# Fitting a helical minibinder to a histidine kinase/HSP90-like ATPase domain

An exposed β-sheet poses a mixed chemical problem. Its leucines and aromatic rings invite nonpolar packing, but they lie among serines and charged side chains that need new partners when water is displaced. The sheet considered here belongs to a histidine kinase/HSP90-like ATPase domain-containing protein from an Actinomycetes bacterium, and the binder is an 86-residue minibinder. All structures and binding changes below are a computational model's predictions rather than experimental observations.

Target sequence: MDEIEILLLGDLTISVAAPASETLMLLIDMAHELGEISYLDPSAGLLEIVIEFVEEPTSSVLLSMQGRGNATTEVFCSVEPLSGGVSPPADAVARLLHRTLIHADSP

Starting binder sequence: SKRKEAEKLVEKIKELALRGAPEEEVLEALREFVEELKDYEEELKLGVKKFKEDSEENPEAAKIRRYIAEFKVAVYRAIKRLRARQ

Predicted complex (target, then binder):
Amino acid sequence: MDEIEILLLGDLTISVAAPASETLMLLIDMAHELGEISYLDPSAGLLEIVIEFVEEPTSSVLLSMQGRGNATTEVFCSVEPLSGGVSPPADAVARLLHRTLIHADSP
Amino acid sequence: SKRKEAEKLVEKIKELALRGAPEEEVLEALREFVEELKDYEEELKLGVKKFKEDSEENPEAAKIRRYIAEFKVAVYRAIKRLRARQ
């Protein structure tokens, strides 16, 4: 009955109450739901997802993980378009990621 | 200081990207930076422990974590742009 606490902080960061290795598995599941993984470097704590949006250009969503002790991982979100145009705002993308993580973590 | 050294590395990588440096030169710099980042994260963990003894939530440690995250993102994106130019 252990649910992982996943919080959206106000500065484009998602706090996950799990170690980095478990957090990465959650992020990979989330990434497959939202788009396609284009880059993954676990030792650097980087995961890039290419997401096709309906009204905005296809974008690179780059996540940086940093462990905070053995119990928490912080995930920083950065967004830019693959080619040109204007991506969704990074805070809107962070909300999408947070929503997806909470949905994927539920029973 | 480690913060000043990290800022120097960011400026060097921005300069390499602006010059259109050869991809292998930038990848080598990135590999070295990733190794230094692992050592730097250990020093930050020690520094966070010290700051936590002074305060439960240390705003200086939070700033350092955010700086590292922004720096990792910037380096990766700069390397991608260099690869796209060939």

The binder lays its fourth helix across the sheet. On the target, Tyr39, Leu46, Leu62 and Phe76 offer nonpolar surface, interspersed with Ser60, Ser64 and Ser78 and bordered by Asp11, Glu48, Arg68, Glu74 and Glu80. Each candidate carries swaps in the binder and is compared with the baseline, the best design so far.

## R66I + Y76I

Binder Arg66 forms a salt bridge with target Asp11 and packs against Phe76. Binder Tyr76 rests on target Tyr39, Glu48 and Leu62, hydrogen-bonding to the glutamate. With isoleucine at both positions, the candidate is predicted to bind worse. It has no reliable placement on the target, but isoleucine could supply neither polar interaction, which may explain the loss.

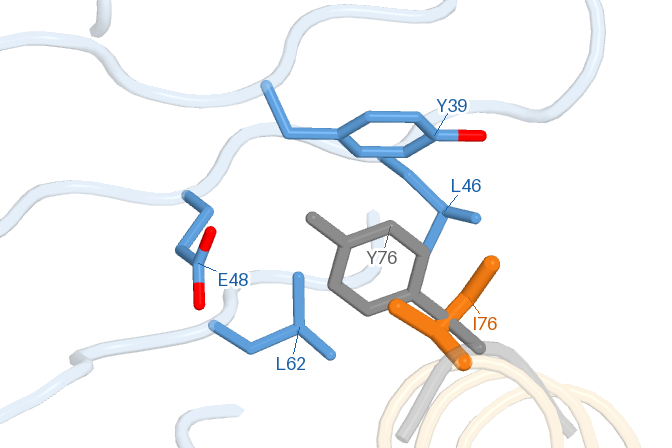
Y76I beside target Tyr39, Leu46, Glu48 and Leu62, with the old side chain gray, the new one orange and target residues blue. Here and below, any dashes link polar atoms that lie close in one sampled model; the discussion ignores those that don't recur across predictions.

## A69G + K80Q

Binder Ala69 touches target Phe76 and makes a backbone hydrogen bond to Gln66, while binder Lys80 pairs with target Glu48. Computed binding goes down with these swaps, and the pose becomes uncertain. Glycine removes a packing methyl group and glutamine removes a charge; either could be responsible.

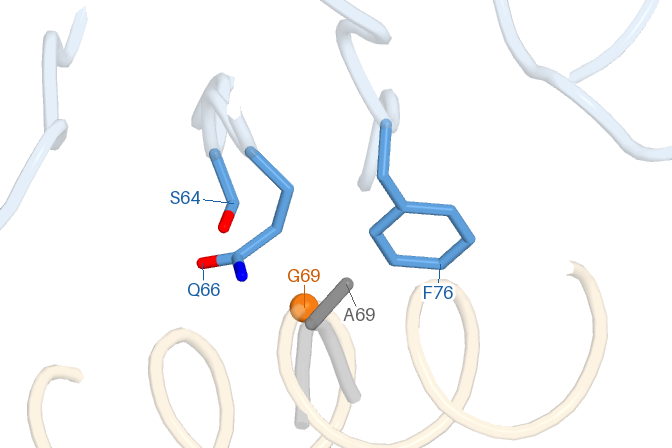
A69G near target Ser64, Gln66 and Phe76.

## V73S + R77V

Binder Val73 sits among target Leu62, Phe76 and Ser78. Binder Arg77 hydrogen-bonds to target Ser60 and Ser78, lies against Leu62 and forms a salt bridge with Glu80. This pair of swaps is computed to be highly unfavorable. No dependable pose emerges. Serine probably covers the nonpolar patch poorly, and valine has none of arginine's polar reach.

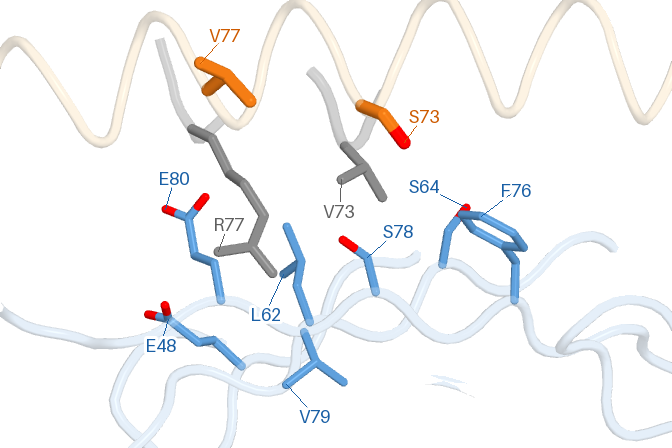
R77V and V73S laid onto the baseline pose, near target Leu62, Phe76, Ser78 and Glu80.

## V73A + Y76D

Binder Val73 and Tyr76, about a helical turn apart, both contact target Leu62. The candidate that replaces them is predicted to bind far worse, with no clear docking position. Alanine likely leaves a gap, while aspartate would bring negative charge toward target Glu48.

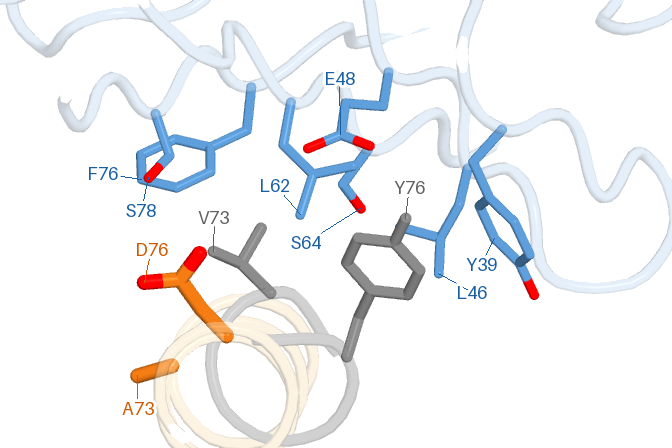
Y76D and V73A laid onto the baseline pose, near target Tyr39, Glu48, Leu62 and Phe76.

## L37M + I68G

Binder Leu37, in the second helix, has no consistent target contact; binder Ile68, in the fourth, leans on target Gln66. The candidate strongly outperforms the baseline in silico, and both swaps are carried forward. Neither new residue holds a steady contact, but binder Lys72 now packs against target Ser64, and binder Tyr76 against target Leu46. Removing the isoleucine's bulk may let the helix settle closer, although an indirect contribution from Met37 cannot be excluded.

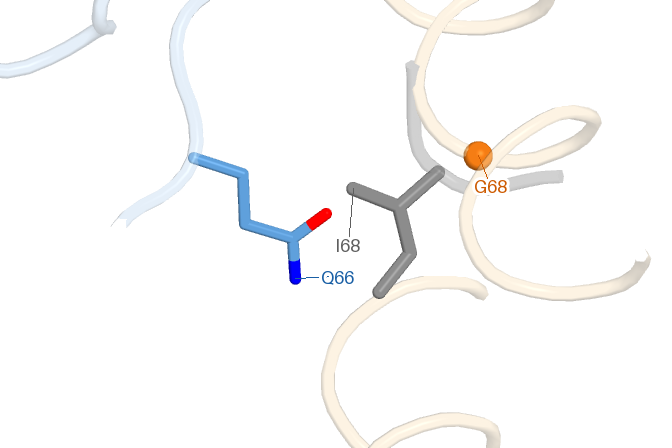
I68G beside target Gln66.

## Y76M + R81H

Binder Tyr76 now covers target Tyr39, Leu46 and Leu62 while hydrogen-bonding to Glu48, and binder Arg81 pairs with target Glu80. The swaps are predicted to destabilize the complex greatly. Met76 keeps the nonpolar contacts but not the hydrogen bond, His81 has no steady partner, and binder Arg66 leaves target Phe76. Nonpolar packing alone seems not to make up for the missing polar links.

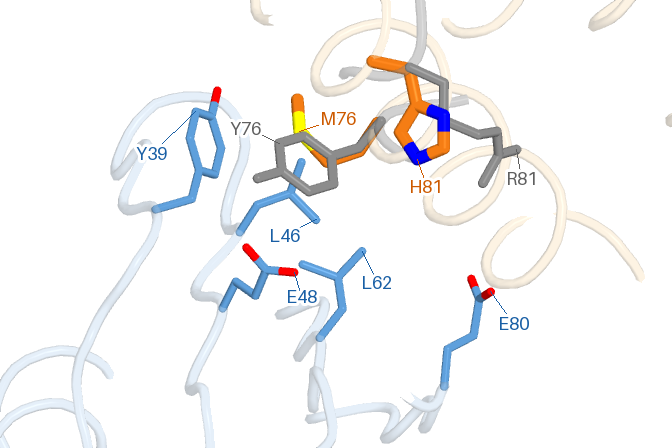
Y76M and R81H near target Tyr39, Leu46, Glu48, Leu62 and Glu80.

## E70T + Y76L

Binder Glu70 packs against target Phe76, and binder Tyr76 links the nonpolar patch to target Glu48. Computed binding falls sharply, leaving the binder's position unresolved. Leucine lacks tyrosine's ring and hydroxyl, and the β-branched threonine is less suited to a helix than glutamate, so both may contribute.

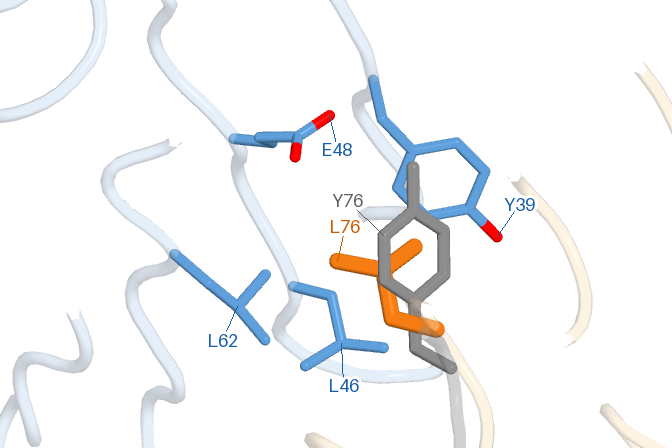
Y76L beside target Tyr39, Leu46, Glu48 and Leu62.

## Y76D + R81L

Binder Tyr76 and Arg81 engage target Glu48 and Glu80, respectively. This candidate underperforms by a wide margin in silico and yields no trustworthy pose. Adding a negative charge while removing a positive one plausibly suits this acidic end of the site badly.

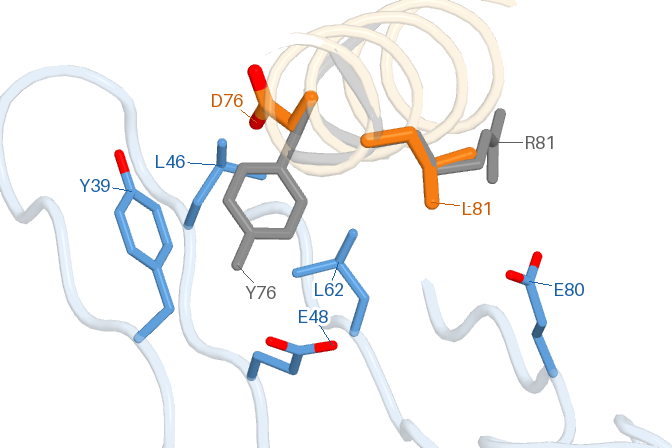
Y76D and R81L laid onto the baseline pose, near target Tyr39, Glu48, Leu62 and Glu80.

## R65K + K72A

Binder Arg65 lies against target Gln66 and Arg68, close to the latter's like charge, and forms a salt bridge with Glu74. Binder Lys72 packs on target Leu46 and Ser64, hydrogen-bonding to that serine and to the backbone of Ala44 and Met65. The swaps are computed to be very unfavorable. Lys65 only grazes target Gln66, Ala72 makes no lasting contact, and binder Arg66 loses target Phe76. Keeping the charge at position 65 does not preserve its salt bridge here, and alanine is presumably too short to replace lysine.

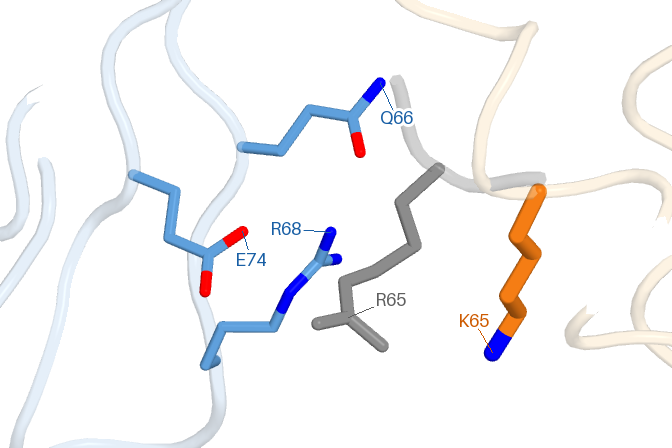
R65K near target Gln66, Arg68 and Glu74.

## E70P + K72R

Binder Glu70 touches target Phe76, while binder Lys72 reaches the backbone of target Ala44 and Met65. Predicted binding is much worse after the swaps. Pro70 still touches the target ring, but Arg72 retains only a hydrogen bond to target Ser64. Binder Arg65 and Arg66 also lose packing. Proline may distort the helix, and arginine's broad tip may not fit where lysine's compact one does.

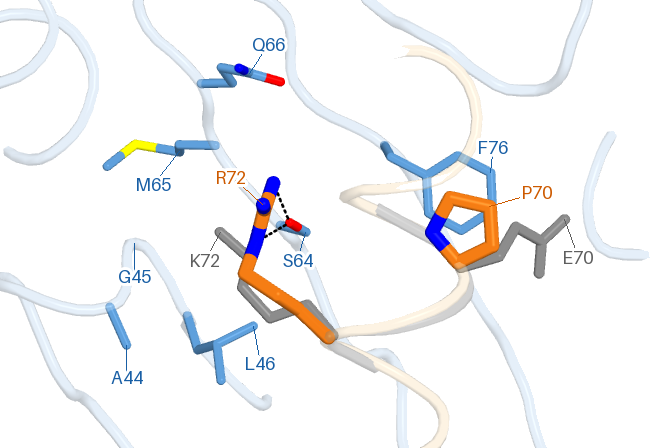
K72R and E70P near target Ala44, Leu46, Ser64, Met65 and Phe76.

## R65D + R77N

Binder Arg65 and Arg77 form salt bridges at opposite ends of the site, with target Glu74 and Glu80. Computed binding drops steeply, and the model cannot place the binder with confidence. Aspartate could repel target Glu74, while asparagine is neutral and probably too short to span the serines and Glu80.

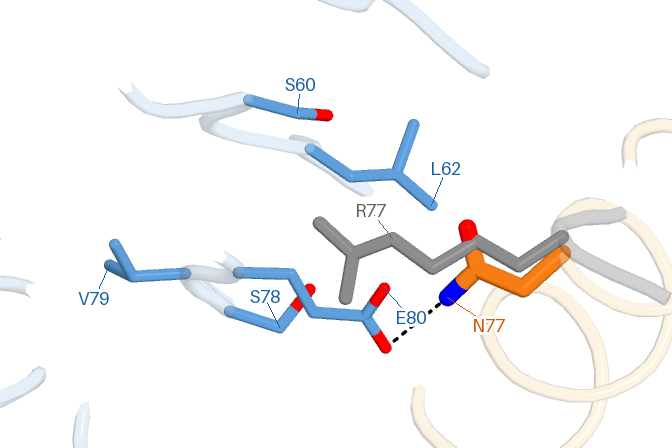
R77N near target Ser60, Leu62, Ser78 and Glu80.

## R65Q + Y76L

Binder Arg65 pairs with target Glu74, and binder Tyr76 hydrogen-bonds to target Glu48. The candidate is predicted to bind much worse, without a settled pose. Glutamine would relieve the like-charge encounter with target Arg68 but forfeit the salt bridge, and leucine again offers nothing to Glu48.

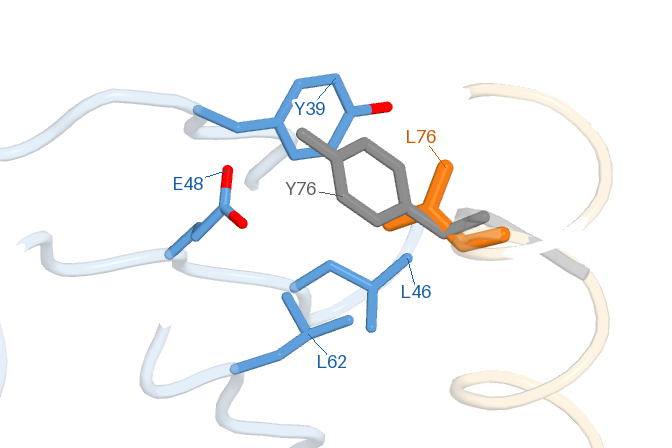
Y76L alongside target Tyr39, Leu46, Glu48 and Leu62.

## R65E + R77N

Binder Arg65 sits between opposite charges, target Arg68 and Glu74, while binder Arg77 engages target Ser60, Ser78 and Glu80. These swaps are predicted to destabilize the complex severely, and the pose is again indeterminate. Any attraction of glutamate to target Arg68 appears insufficient. Because R77N accompanies both acidic swaps at position 65, the cost of charge reversal itself remains unknown.

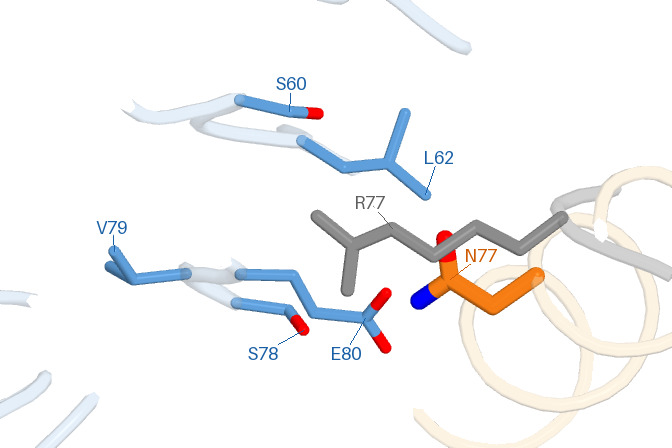
R77N alongside target Ser60, Leu62, Ser78 and Glu80.

## A6F + V73F

Binder Ala6, in the first helix, has no regular target contact; binder Val73 nestles against target Leu62, Phe76 and Ser78. The double swap underperforms badly in silico. Phe6 gains no partner, whereas Phe73 extends its contacts to target Leu46, Leu63, Ser64 and Cys77. Meanwhile binder Glu70 loses target Phe76, and binder Arg77 loses its hydrogen bonds to target Ser60. The larger ring may prop the helix away from the sheet, though Phe6 could also disturb the binder's fold.

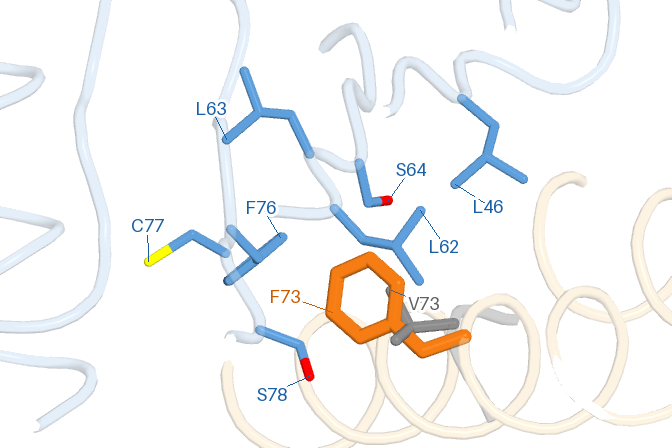
V73F among target Leu46, Leu62, Ser64, Phe76 and Ser78.

## R66K + R81E

In this baseline, binder Arg66 packs against target Phe76 and binder Arg81 pairs with target Glu80. The combination is computed to be strongly unfavorable. The pose shifts, and neither new residue keeps a steady contact. Binder Arg65 loses its salt bridge to target Glu74, and binder Arg77 its bond to the backbone of target Ser60. Repulsion from target Glu80 and poorer packing by lysine are both plausible causes.

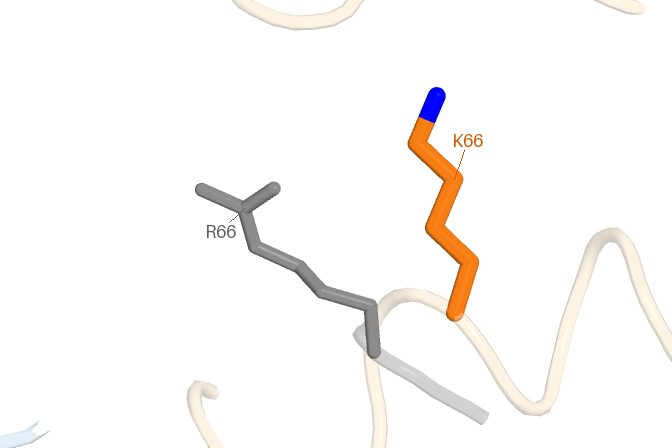
R66K with the old binder laid onto the new pose and no target residue close enough to draw.

## R3K + D54F

Binder Arg3 and Asp54 lie in the first and third helices, and neither contacts the target consistently. Computed binding goes up, so this candidate becomes the baseline. Lys3 and Phe54 also lack steady contacts, but a salt bridge appears between binder Glu60 and target Arg68. A subtle repositioning of the loop bearing Glu60 is possible; the contacts do not reveal how either swap would cause it.

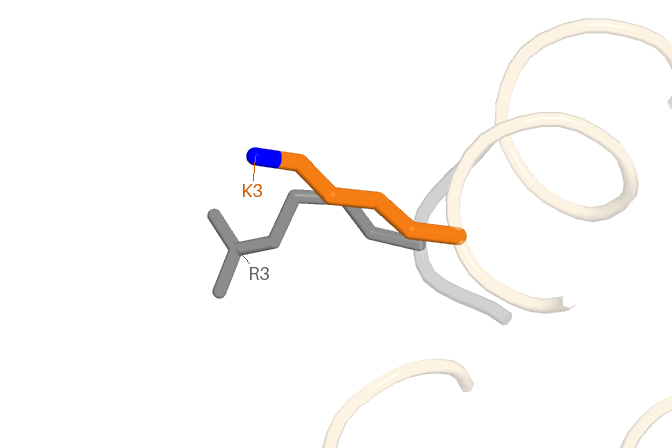
R3K, with no target residue close enough to draw.

## V73E + R77K

Binder Val73 covers target Leu62, Phe76 and Ser78. Binder Arg77 bonds to the side chains and backbones of target Ser60 and Ser78, besides pairing with Glu80. The candidate is predicted to bind far worse. Glu73 touches target Leu62 and Ser64 and hydrogen-bonds to Ser78, but loses Phe76; Lys77 keeps only the salt bridge. Burying a carboxylate is probably costly, and lysine does not reproduce arginine's hydrogen-bond network.

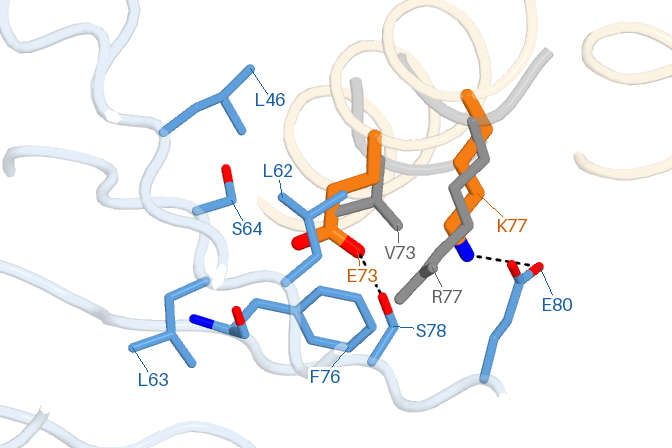
R77K and V73E near target Leu62, Ser64, Phe76, Ser78 and Glu80.

## Y76M + R77M

Binder Tyr76 and Arg77 both pack on target Leu62 while reaching target Glu48 and Glu80, respectively. With methionine at both positions, computed binding declines greatly and no convincing pose remains. Methionine can mimic their nonpolar portions but would leave their polar partners unsatisfied.

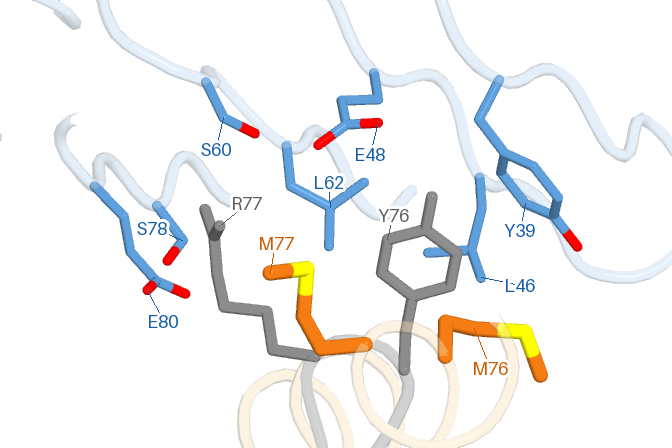
R77M and Y76M near target Tyr39, Glu48, Ser60, Leu62, Ser78 and Glu80.

## V73T + R77L

Binder Val73 and Arg77 share target Leu62 and Ser78 as partners. The swaps are computed to be deeply unfavorable, with the binder's placement uncertain. Threonine preserves valine's shape but adds a hydroxyl to a largely nonpolar contact, while leucine removes arginine's charge and hydrogen bonds. Their separate effects cannot be assigned.

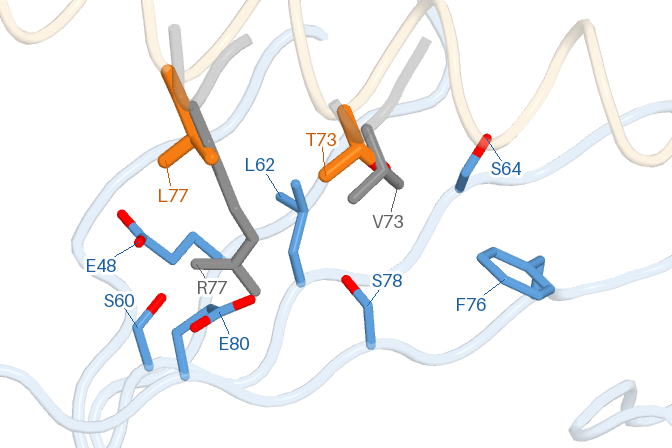
R77L and V73T near target Ser60, Leu62, Phe76, Ser78 and Glu80.

## The final design and the site's preferences

The best design carries R3K + L37M + D54F + I68G. It has a confidently modelled interface and is predicted to bind far better than the starting design.

Final binder sequence: SKKKEAEKLVEKIKELALRGAPEEEVLEALREFVEEMKDYEEELKLGVKKFKEFSEENPEAAKIRRYGAEFKVAVYRAIKRLRARQ

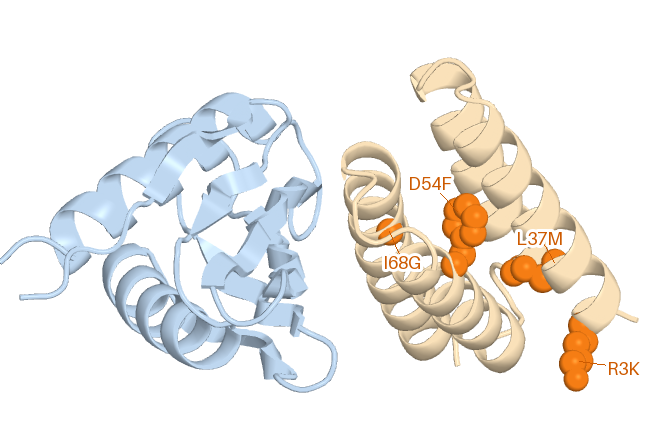
The final complex, with the target pale blue, the binder pale orange and side chains that differ from the start as orange spheres.

Because every swap has a companion, preferences at single positions remain inferences. At the center, the predictions favor compact nonpolar residues: binder Ala69 against target Phe76, and binder Val73 against target Leu62, Phe76 and Ser78. Around them belong side chains that both pack and hydrogen-bond. Binder Lys72 reaches target Ser64 and the Ala44 and Met65 backbones; binder Tyr76 covers target Tyr39, Leu46 and Leu62 while bonding to Glu48; and binder Arg77 ties together target Ser60, Ser78 and Glu80.

At the rim, the favored design matches charges, pairing binder Arg65, Arg66, Lys80 and Glu60 with target Glu74, Asp11, Glu48 and Arg68, respectively. Binder Arg66 and Glu70 also pack against target Phe76. Both predicted gains come from swaps whose new residues make no steady target contact, including glycine at binder position 68, where less bulk may help.

The predictions argue against shrinking, enlarging or adding polarity to binder Val73, making Tyr76 or Arg77 purely nonpolar, placing acids near the target's glutamates, and putting proline in the binding helix. They also caution against treating lysine and arginine as interchangeable at this interface, where reach and shape appear to matter alongside charge.